# Reading a nanobody interface on an SMI1/KNR4 family protein

The target is an SMI1/KNR4 family protein from Collinsella aerofaciens.

Target sequence: MSDVYQGLSGLPNFRCLGAADSGAITEAEAKLGLSFSKEYRSYLESCSFASVNGHELTGICKSPRLDVVGATRAERGNWPDIDPAWYVLERTGVDGIVAWQDADGIVYFSIPGSGYMVVCDSLLEYVKR

Starting nanobody, numbered sequentially along the chain: EVQLLESGGGLVQAGDSLRLSCAASGRTRSLLVMGWFRQAPGKEREFVAAIYFRLGNTYYADSVKGRFTISRDNAKNTVYLQMNSLKPEDTAIYYCAASTSFNPNTVPEKDKYNYWGQGTQVTVSS

Co-folded model of the target and the binder:
Amino acid sequence: MSDVYQGLSGLPNFRCLGAADSGAITEAEAKLGLSFSKEYRSYLESCSFASVNGHELTGICKSPRLDVVGATRAERGNWPDIDPAWYVLERTGVDGIVAWQDADGIVYFSIPGSGYMVVCDSLLEYVKR
Amino acid sequence: EVQLLESGGGLVQAGDSLRLSCAASGRTRSLLVMGWFRQAPGKEREFVAAIYFRLGNTYYADSVKGRFTISRDNAKNTVYLQMNSLKPEDTAIYYCAASTSFNPNTVPEKDKYNYWGQGTQVTVSS
Repeated sequence: MSDVYQGLSGLPNFRCLGAADSGAITEAEAKLGLSFSKEYRSYLESCSFASVNGHELTGICKSPRLDVVGATRAERGNWPDIDPAWYVLERTGVDGIVAWQDADGIVYFSIPGSGYMVVCDSLLEYVKR
Repeated sequence: EVQLLESGGGLVQAGDSLRLSCAASGRTRSLLVMGWFRQAPGKEREFVAAIYFRLGNTYYADSVKGRFTISRDNAKNTVYLQMNSLKPEDTAIYYCAASTSFNPNTVPEKDKYNYWGQGTQVTVSS
């Protein structure tokens, strides 16, 4: 079990679907034209999708709402100034706020009317909020 | 935290050029915007220019458009302000500022900037 998985599994209400295929992860990066953070890739290698501590993370899955490629493409249309290297980490469902992550693991919000802001430095830090 | 260090200020004649630098150190990966404000004696600190790090968009106060150019050296975490065709009214203390937030509609608002340098004096004599 990865350090990311260990951290997630220790948080409330953790649910994890089976690991994503490594080829599917690489294909998702290629489709989006970006690199996932090491932490996000490790998460996908343990869970194709997870929910934990009130968060529903994107992943590699059939659900269009939770699929990282589908979610990122959809939200790029809603956020024209978004960095093309950011992928959607969570569509929060609260006030139109979207959580994004970059290849270095930094998490950002896009907030309607307020723009973009740095939230925290990692997926694990994010889900503890 | 982030520390900002300005350099390049000085005394010049009207019509001259000057280049300001601002080096950022510390937790710089969280920065989304860097820019410049200036404050003349007896006036409020005012926006000059800024650059959005992720896409390279640049923003300028109307009073400096066409004369000033902001740019960034990504490798050095440094932004530059090239100031051409300087006028006596450009005389001010120039402050580097940085933010962990970006909204294109509020770039000129000083309250949106988290970090500030100590300033560098620019004096333009006639």

All structures and outcomes here are computed rather than measured, with binding changes reflecting how a structure prediction model rates each variant's interface.

## 1. What does p.Ser101Leu/p.Phe102Ile do?

Prediction: The variant binds far worse than the starting design, our first template.

In the template's CDR3, Ser101 only grazes target Tyr116 and Met117, while Phe102 rests against Tyr116 and shares a backbone hydrogen bond with it. The model cannot place the variant confidently. Added bulk at 101 or the missing ring at 102 could disturb this pairing.

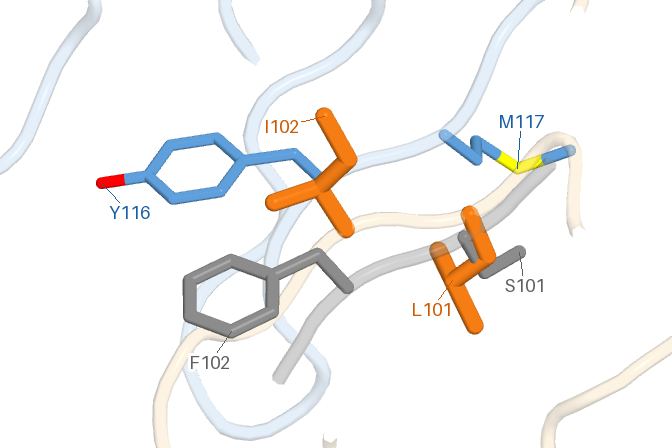
Binder replacements p.Ser101Leu/p.Phe102Ile beside target Tyr116 and Met117, with old side chains gray, new ones orange and target residues blue. Here and below, any dashes link polar atoms that lie close in one sampled model; the text counts only contacts that most of the models share.

## 2. How does p.Arg54Gln/p.Ser101Asp fare?

Prediction: It scores far below the template.

The binder's Arg54, in CDR2, lies against target Asp83 and Trp86 and hydrogen-bonds to Tyr108. No reliable pose emerges for the variant. Removing a positive charge and adding a negative one may both be unwelcome near the target's aspartates.

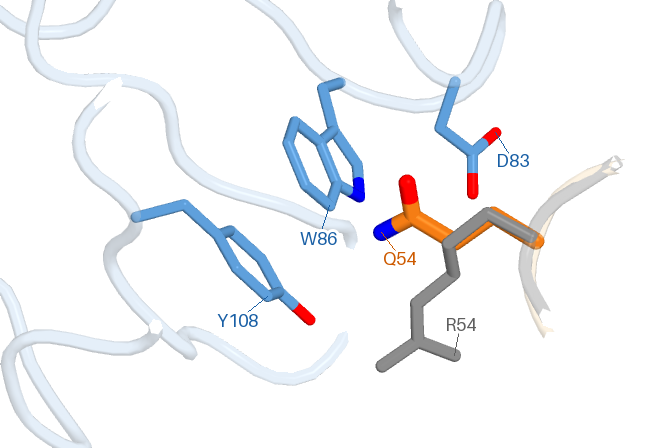
Replacement p.Arg54Gln, laid onto the template's pose, with target Asp83, Trp86 and Tyr108.

## 3. What happens with p.Leu32Phe/p.Asn103Thr?

Prediction: Predicted affinity decreases sharply.

Leu32, in the binder's CDR1, nestles among target Trp86, Tyr108, Tyr116, Met117 and Val118. Binder Asn103 hydrogen-bonds to the backbone of target Gly113 and Ser114. The variant's placement is uncertain, but phenylalanine might crowd the hydrophobic patch, and threonine might not reach that backbone.

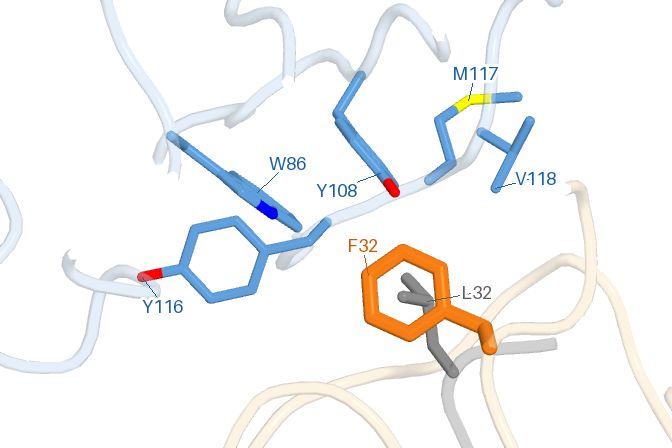
Replacement p.Leu32Phe with target Trp86, Tyr108, Tyr116, Met117 and Val118.

## 4. Where does p.Leu32His/p.Tyr52Trp land?

Prediction: It lands far below the template.

Histidine puts a polar ring in place of the binder's well-surrounded Leu32. Tryptophan replaces Tyr52, a CDR2 residue that hydrogen-bonds to the backbone of target Asp81. Either could be a poor fit, and there is no trustworthy pose to tell us which.

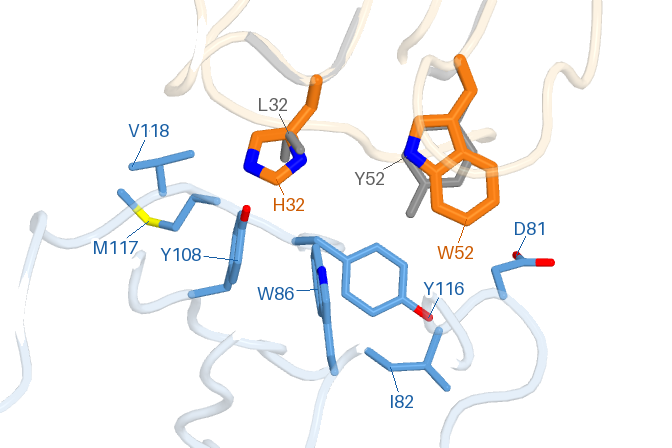
Replacements p.Leu32His/p.Tyr52Trp, laid onto the template's pose, with target residues including Asp81, Trp86 and Tyr108.

## 5. What about p.Tyr52Met/p.Ser101Thr?

Prediction: The variant is predicted to bind much worse.

The model again finds no convincing arrangement. Methionine lacks a side-chain donor for the hydrogen bond to target Asp81, and threonine adds a branch beside target Tyr116 and Met117. Their separate effects are unknown.

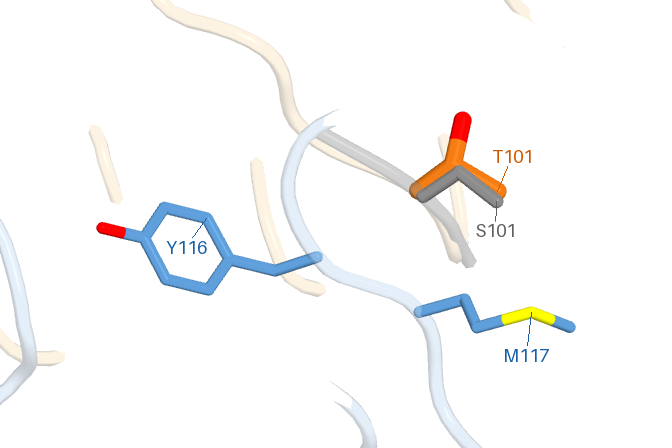
Replacement p.Ser101Thr with target Tyr116 and Met117.

## 6. What follows from p.Leu32Phe/p.Arg54Leu?

Prediction: A large decrease in predicted affinity follows.

Leucine at binder position 54 can neither hydrogen-bond to target Tyr108 nor complement Asp83's charge. This variant also lacks a dependable pose. Both Phe32 variants fare badly, which casts suspicion on the larger ring, though each carries a second replacement.

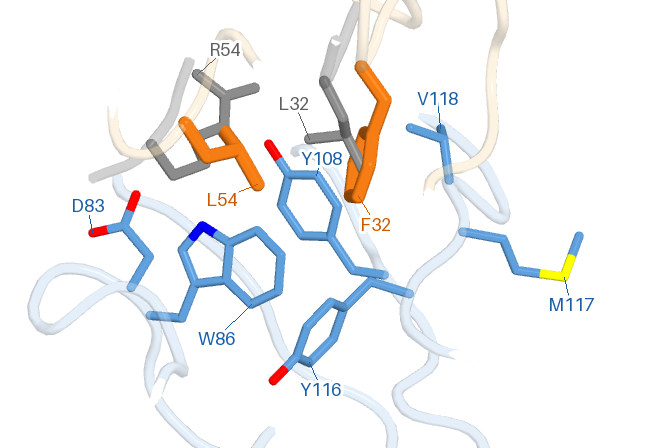
Replacements p.Leu32Phe/p.Arg54Leu with target residues including Asp83, Trp86 and Tyr108.

## 7. How does p.Arg29Asn/p.Ser30Arg compare?

Prediction: It scores above the template and takes its place.

In CDR1, Asn29 keeps the old arginine's contact with target Ile106. Arg30 touches target Val118, as serine did, and adds a salt bridge to Asp121. Elsewhere, binder Ser101 settles against target Met117, while binder Leu32 leaves Val118. The salt bridge is a plausible source of the gain, although the replacements are not tested separately.

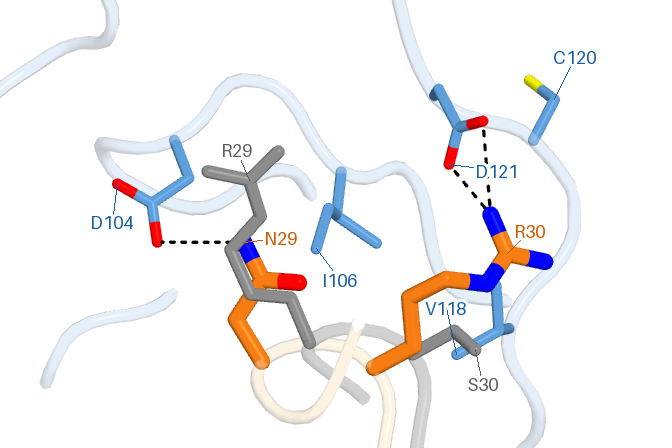
Replacements p.Arg29Asn/p.Ser30Arg with target residues including Asp104, Ile106, Val118 and Asp121.

## 8. What does p.Arg54Ile/p.Leu55Tyr change?

Prediction: The variant scores far below the new template.

In this template, binder Arg54 forms a salt bridge with target Asp83 and a hydrogen bond with Tyr108, while binder Leu55 leans on target Asp81. Isoleucine can make neither polar interaction, and tyrosine needs more room than leucine. With no confident placement for the variant, both explanations remain tentative.

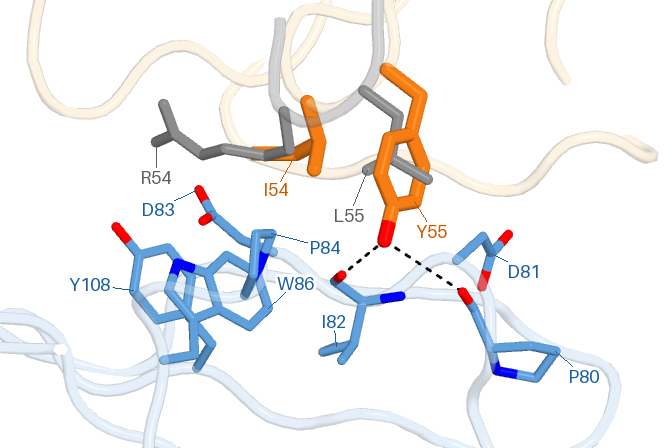
Replacements p.Arg54Ile/p.Leu55Tyr with target residues including Asp81, Asp83, Trp86 and Tyr108.

## 9. How does p.Leu32Ile/p.Tyr52Lys fare?

Prediction: Predicted affinity is essentially unchanged, and the template stays.

Binder Ile32 touches target Tyr108 and Met117, where leucine touched Trp86, Tyr108 and Tyr116. Lys52 only brushes target Asp81, without tyrosine's hydrogen bond. Binder Arg54 loses its packing and its bond to Tyr108, while Leu55 picks up target Asp83. The contacts do not explain the even result, though lysine's charge may compensate near the acidic loop.

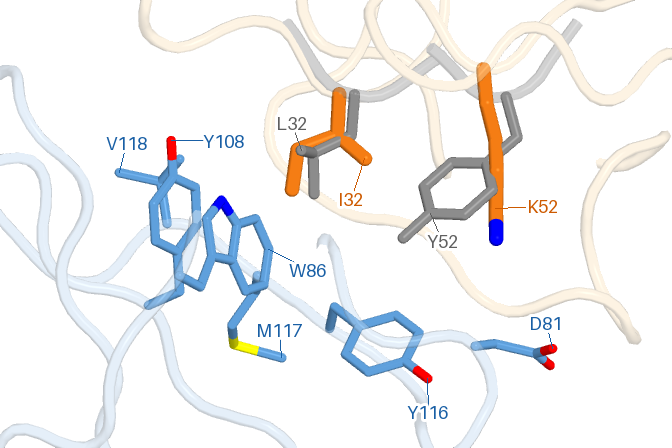
Replacements p.Leu32Ile/p.Tyr52Lys with target residues including Asp81, Trp86, Tyr108 and Met117.

## 10. What happens with p.Asn29Tyr/p.Leu55Ser?

Prediction: It is predicted to bind far worse.

Binder Tyr29 keeps target Ile106 and adds packing and a hydrogen bond with Asp121, but Ser55 loses leucine's hold on Asp81. The binder's Tyr52 also drops its hydrogen bond, Leu32 trades target Trp86 for Val118, and Thr100 stops packing against Val118. Those scattered losses appear to outweigh the local gain.

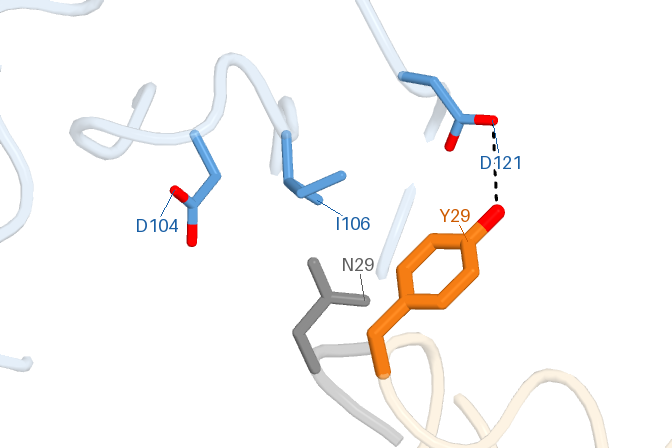
Replacement p.Asn29Tyr with target Asp104, Ile106 and Asp121.

## 11. Where does p.Asn29Ser/p.Tyr52Asn land?

Prediction: This pair scores far below the template.

Both binder side chains shrink. Ser29 hardly reaches target Ile106, and Asn52 makes no lasting contact, giving up the bond to Asp81. Binder Leu55 shifts from target Asp81 to Asp83, and Arg54 leaves Trp86. Leu32 regains Val118, but the shorter replacements seem to leave both loops less well supported.

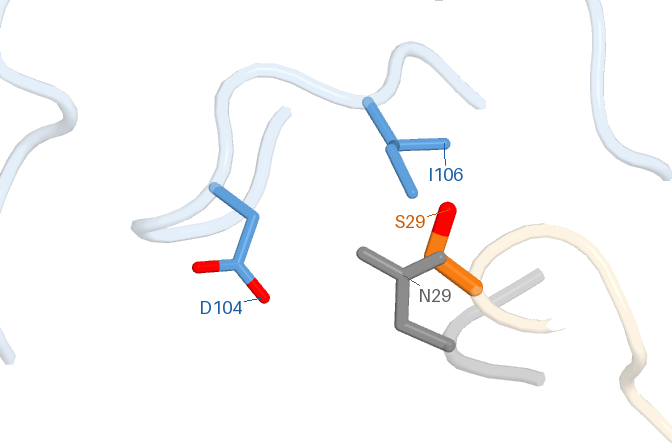
Replacement p.Asn29Ser with target Asp104 and Ile106.

## 12. What about p.Phe53Ala/p.Phe102Tyr?

Prediction: Predicted affinity increases greatly, and the variant becomes the template.

Binder Tyr102 preserves phenylalanine's packing and backbone hydrogen bond with target Tyr116, and also reaches Asp81. Its hydroxyl may suit that polar neighbor. CDR2 position 53 has no steady target contact before or after. The visible change is thus at 102, but an indirect contribution from Ala53 cannot be excluded.

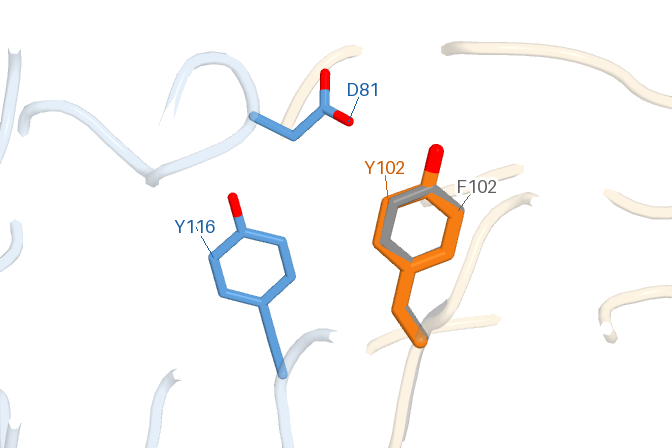
Replacement p.Phe102Tyr with target Asp81 and Tyr116.

## 13. What follows from p.Asn29Phe/p.Leu55Arg?

Prediction: The variant is predicted to bind much worse.

In the current template, binder Asn29 hydrogen-bonds to target Asp104. Phenylalanine keeps the Ile106 contact but cannot make that bond. Arg55 replaces leucine's packing with hydrogen bonds to the backbone of target Asp81 and Ile82.

Meanwhile, binder Tyr52 and Arg54 lose their hydrogen bonds, and Tyr102 leaves Asp81, despite extra CDR3 packing on target Gly115 and Tyr116. Arg55 may be competing with Tyr52 for the same stretch of backbone.

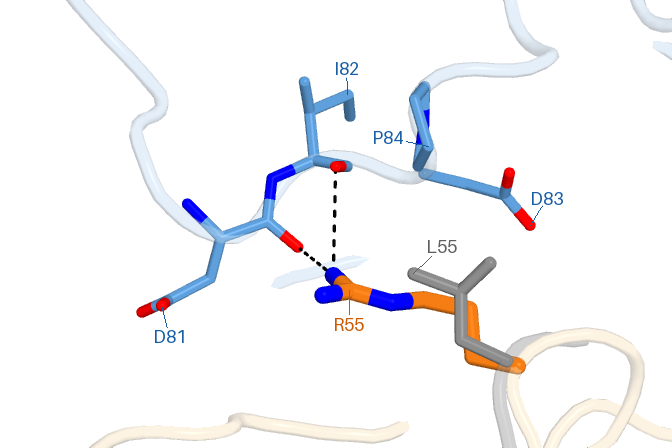
Replacement p.Leu55Arg, with the old binder laid onto the new pose, beside target Asp81, Ile82, Asp83 and Pro84.

## 14. How does p.Tyr52Arg/p.Ala53Leu compare?

Prediction: It is predicted to bind better and is carried forward as the template.

Binder Arg52 retains the hydrogen bond to target Asp81's backbone, though not tyrosine's packing. Leu53, like alanine, stays clear of the target. Binder Leu55 moves from Asp81 to Asp83, Arg54 loses its bond to Tyr108, and Tyr102 loses Asp81. These contacts alone do not account for the gain. A long, positive hydrogen-bond donor may simply suit this acidic loop.

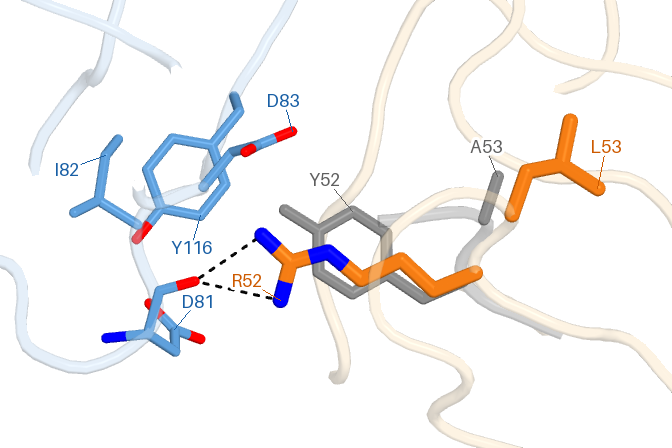
Replacements p.Tyr52Arg/p.Ala53Leu with target Asp81, Ile82, Asp83 and Tyr116.

## 15. What does p.Arg52Tyr/p.Ser101Thr do?

Prediction: Predicted affinity decreases.

Binder Tyr52 again packs against target Asp81 while bonding to its backbone, and Thr101 touches Met117 as serine did. Binder Arg54 recovers its bond to target Tyr108, Leu32 gains Met117, and Leu55 returns from Asp83 to Asp81. The drop despite these extra contacts fits a benefit from arginine's charge, but Thr101 could also be responsible.

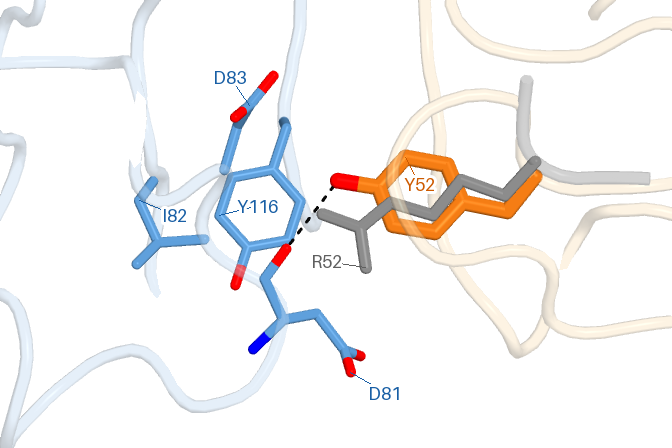
Replacement p.Arg52Tyr with target Asp81, Ile82, Asp83 and Tyr116.

## 16. What happens with p.Asn29Ser/p.Asn103His?

Prediction: The variant scores below the template.

Binder Ser29 gives up the hydrogen bond to target Asp104 and the packing on Ile106, keeping only glancing contacts. His103 lies against target Ser114 and Gly115 but lacks asparagine's bonds to the Gly113 and Ser114 backbone. Lost hydrogen bonds at either site could explain the decline.

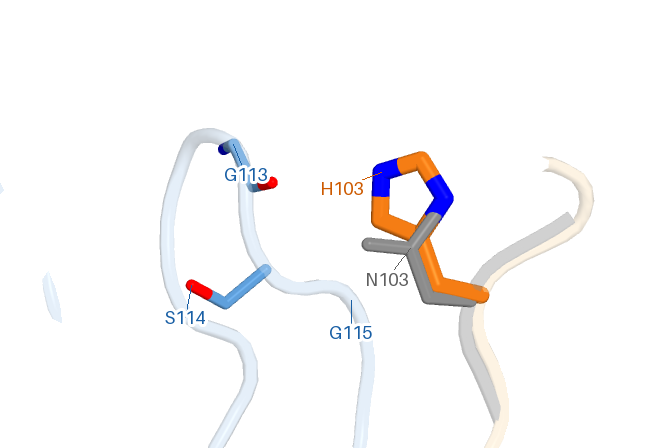
Replacement p.Asn103His with target Gly113, Ser114 and Gly115.

## What this target wants from a binder

The best design is variant 14, carrying p.Arg29Asn/p.Ser30Arg/p.Tyr52Arg/p.Phe53Leu/p.Phe102Tyr. It is predicted to bind far better than the starting nanobody, with a confidently modelled interface.

Final sequence: EVQLLESGGGLVQAGDSLRLSCAASGRTNRLLVMGWFRQAPGKEREFVAAIRLRLGNTYYADSVKGRFTISRDNAKNTVYLQMNSLKPEDTAIYYCAASTSYNPNTVPEKDKYNYWGQGTQVTVSS

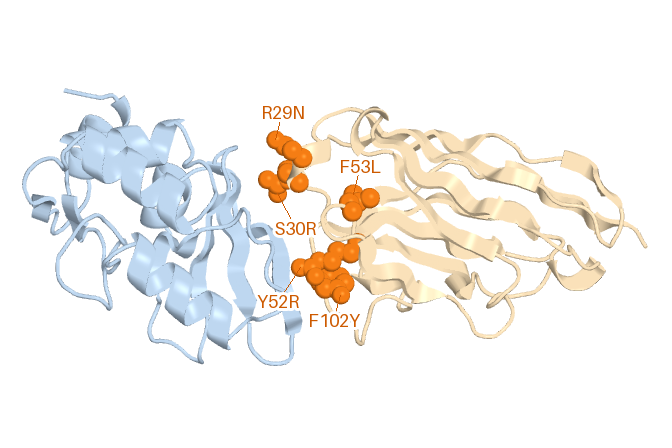
The final complex, with the target pale blue, the binder pale orange and side chains that differ from the start as orange spheres.

The predictions favor a CDR3 that pairs with the target's strand, through backbone hydrogen bonds from binder Thr100 to Val118 and from Tyr102 to Tyr116. They favor a small serine at 101 against target Met117, tyrosine's ring at 102, and asparagine at 103 to bond with the backbone of target Gly113 and Ser114.

Around that core, they favor positive charge facing the target's aspartates: binder Arg27 and Arg30 at Asp121, Arg54 at Asp83, and Arg52 at the backbone of Asp81. Binder Asn29 suits target Asp104 and Ile106. A medium-sized aliphatic residue at binder position 32 fits the patch around target Trp86, Tyr108 and Tyr116, and Leu55 rests on the acidic loop. Binder position 53 makes no steady contact.

The predictions argue against rings at binder position 32, uncharged residues at 54, larger ones at 101, and the tested alternatives to Asn29, Leu55 and Asn103. Because every replacement comes paired with another, these are patterns across variants rather than isolated effects. Extra contacts are no guarantee either, especially when a new one comes at the cost of hydrogen bonds nearby.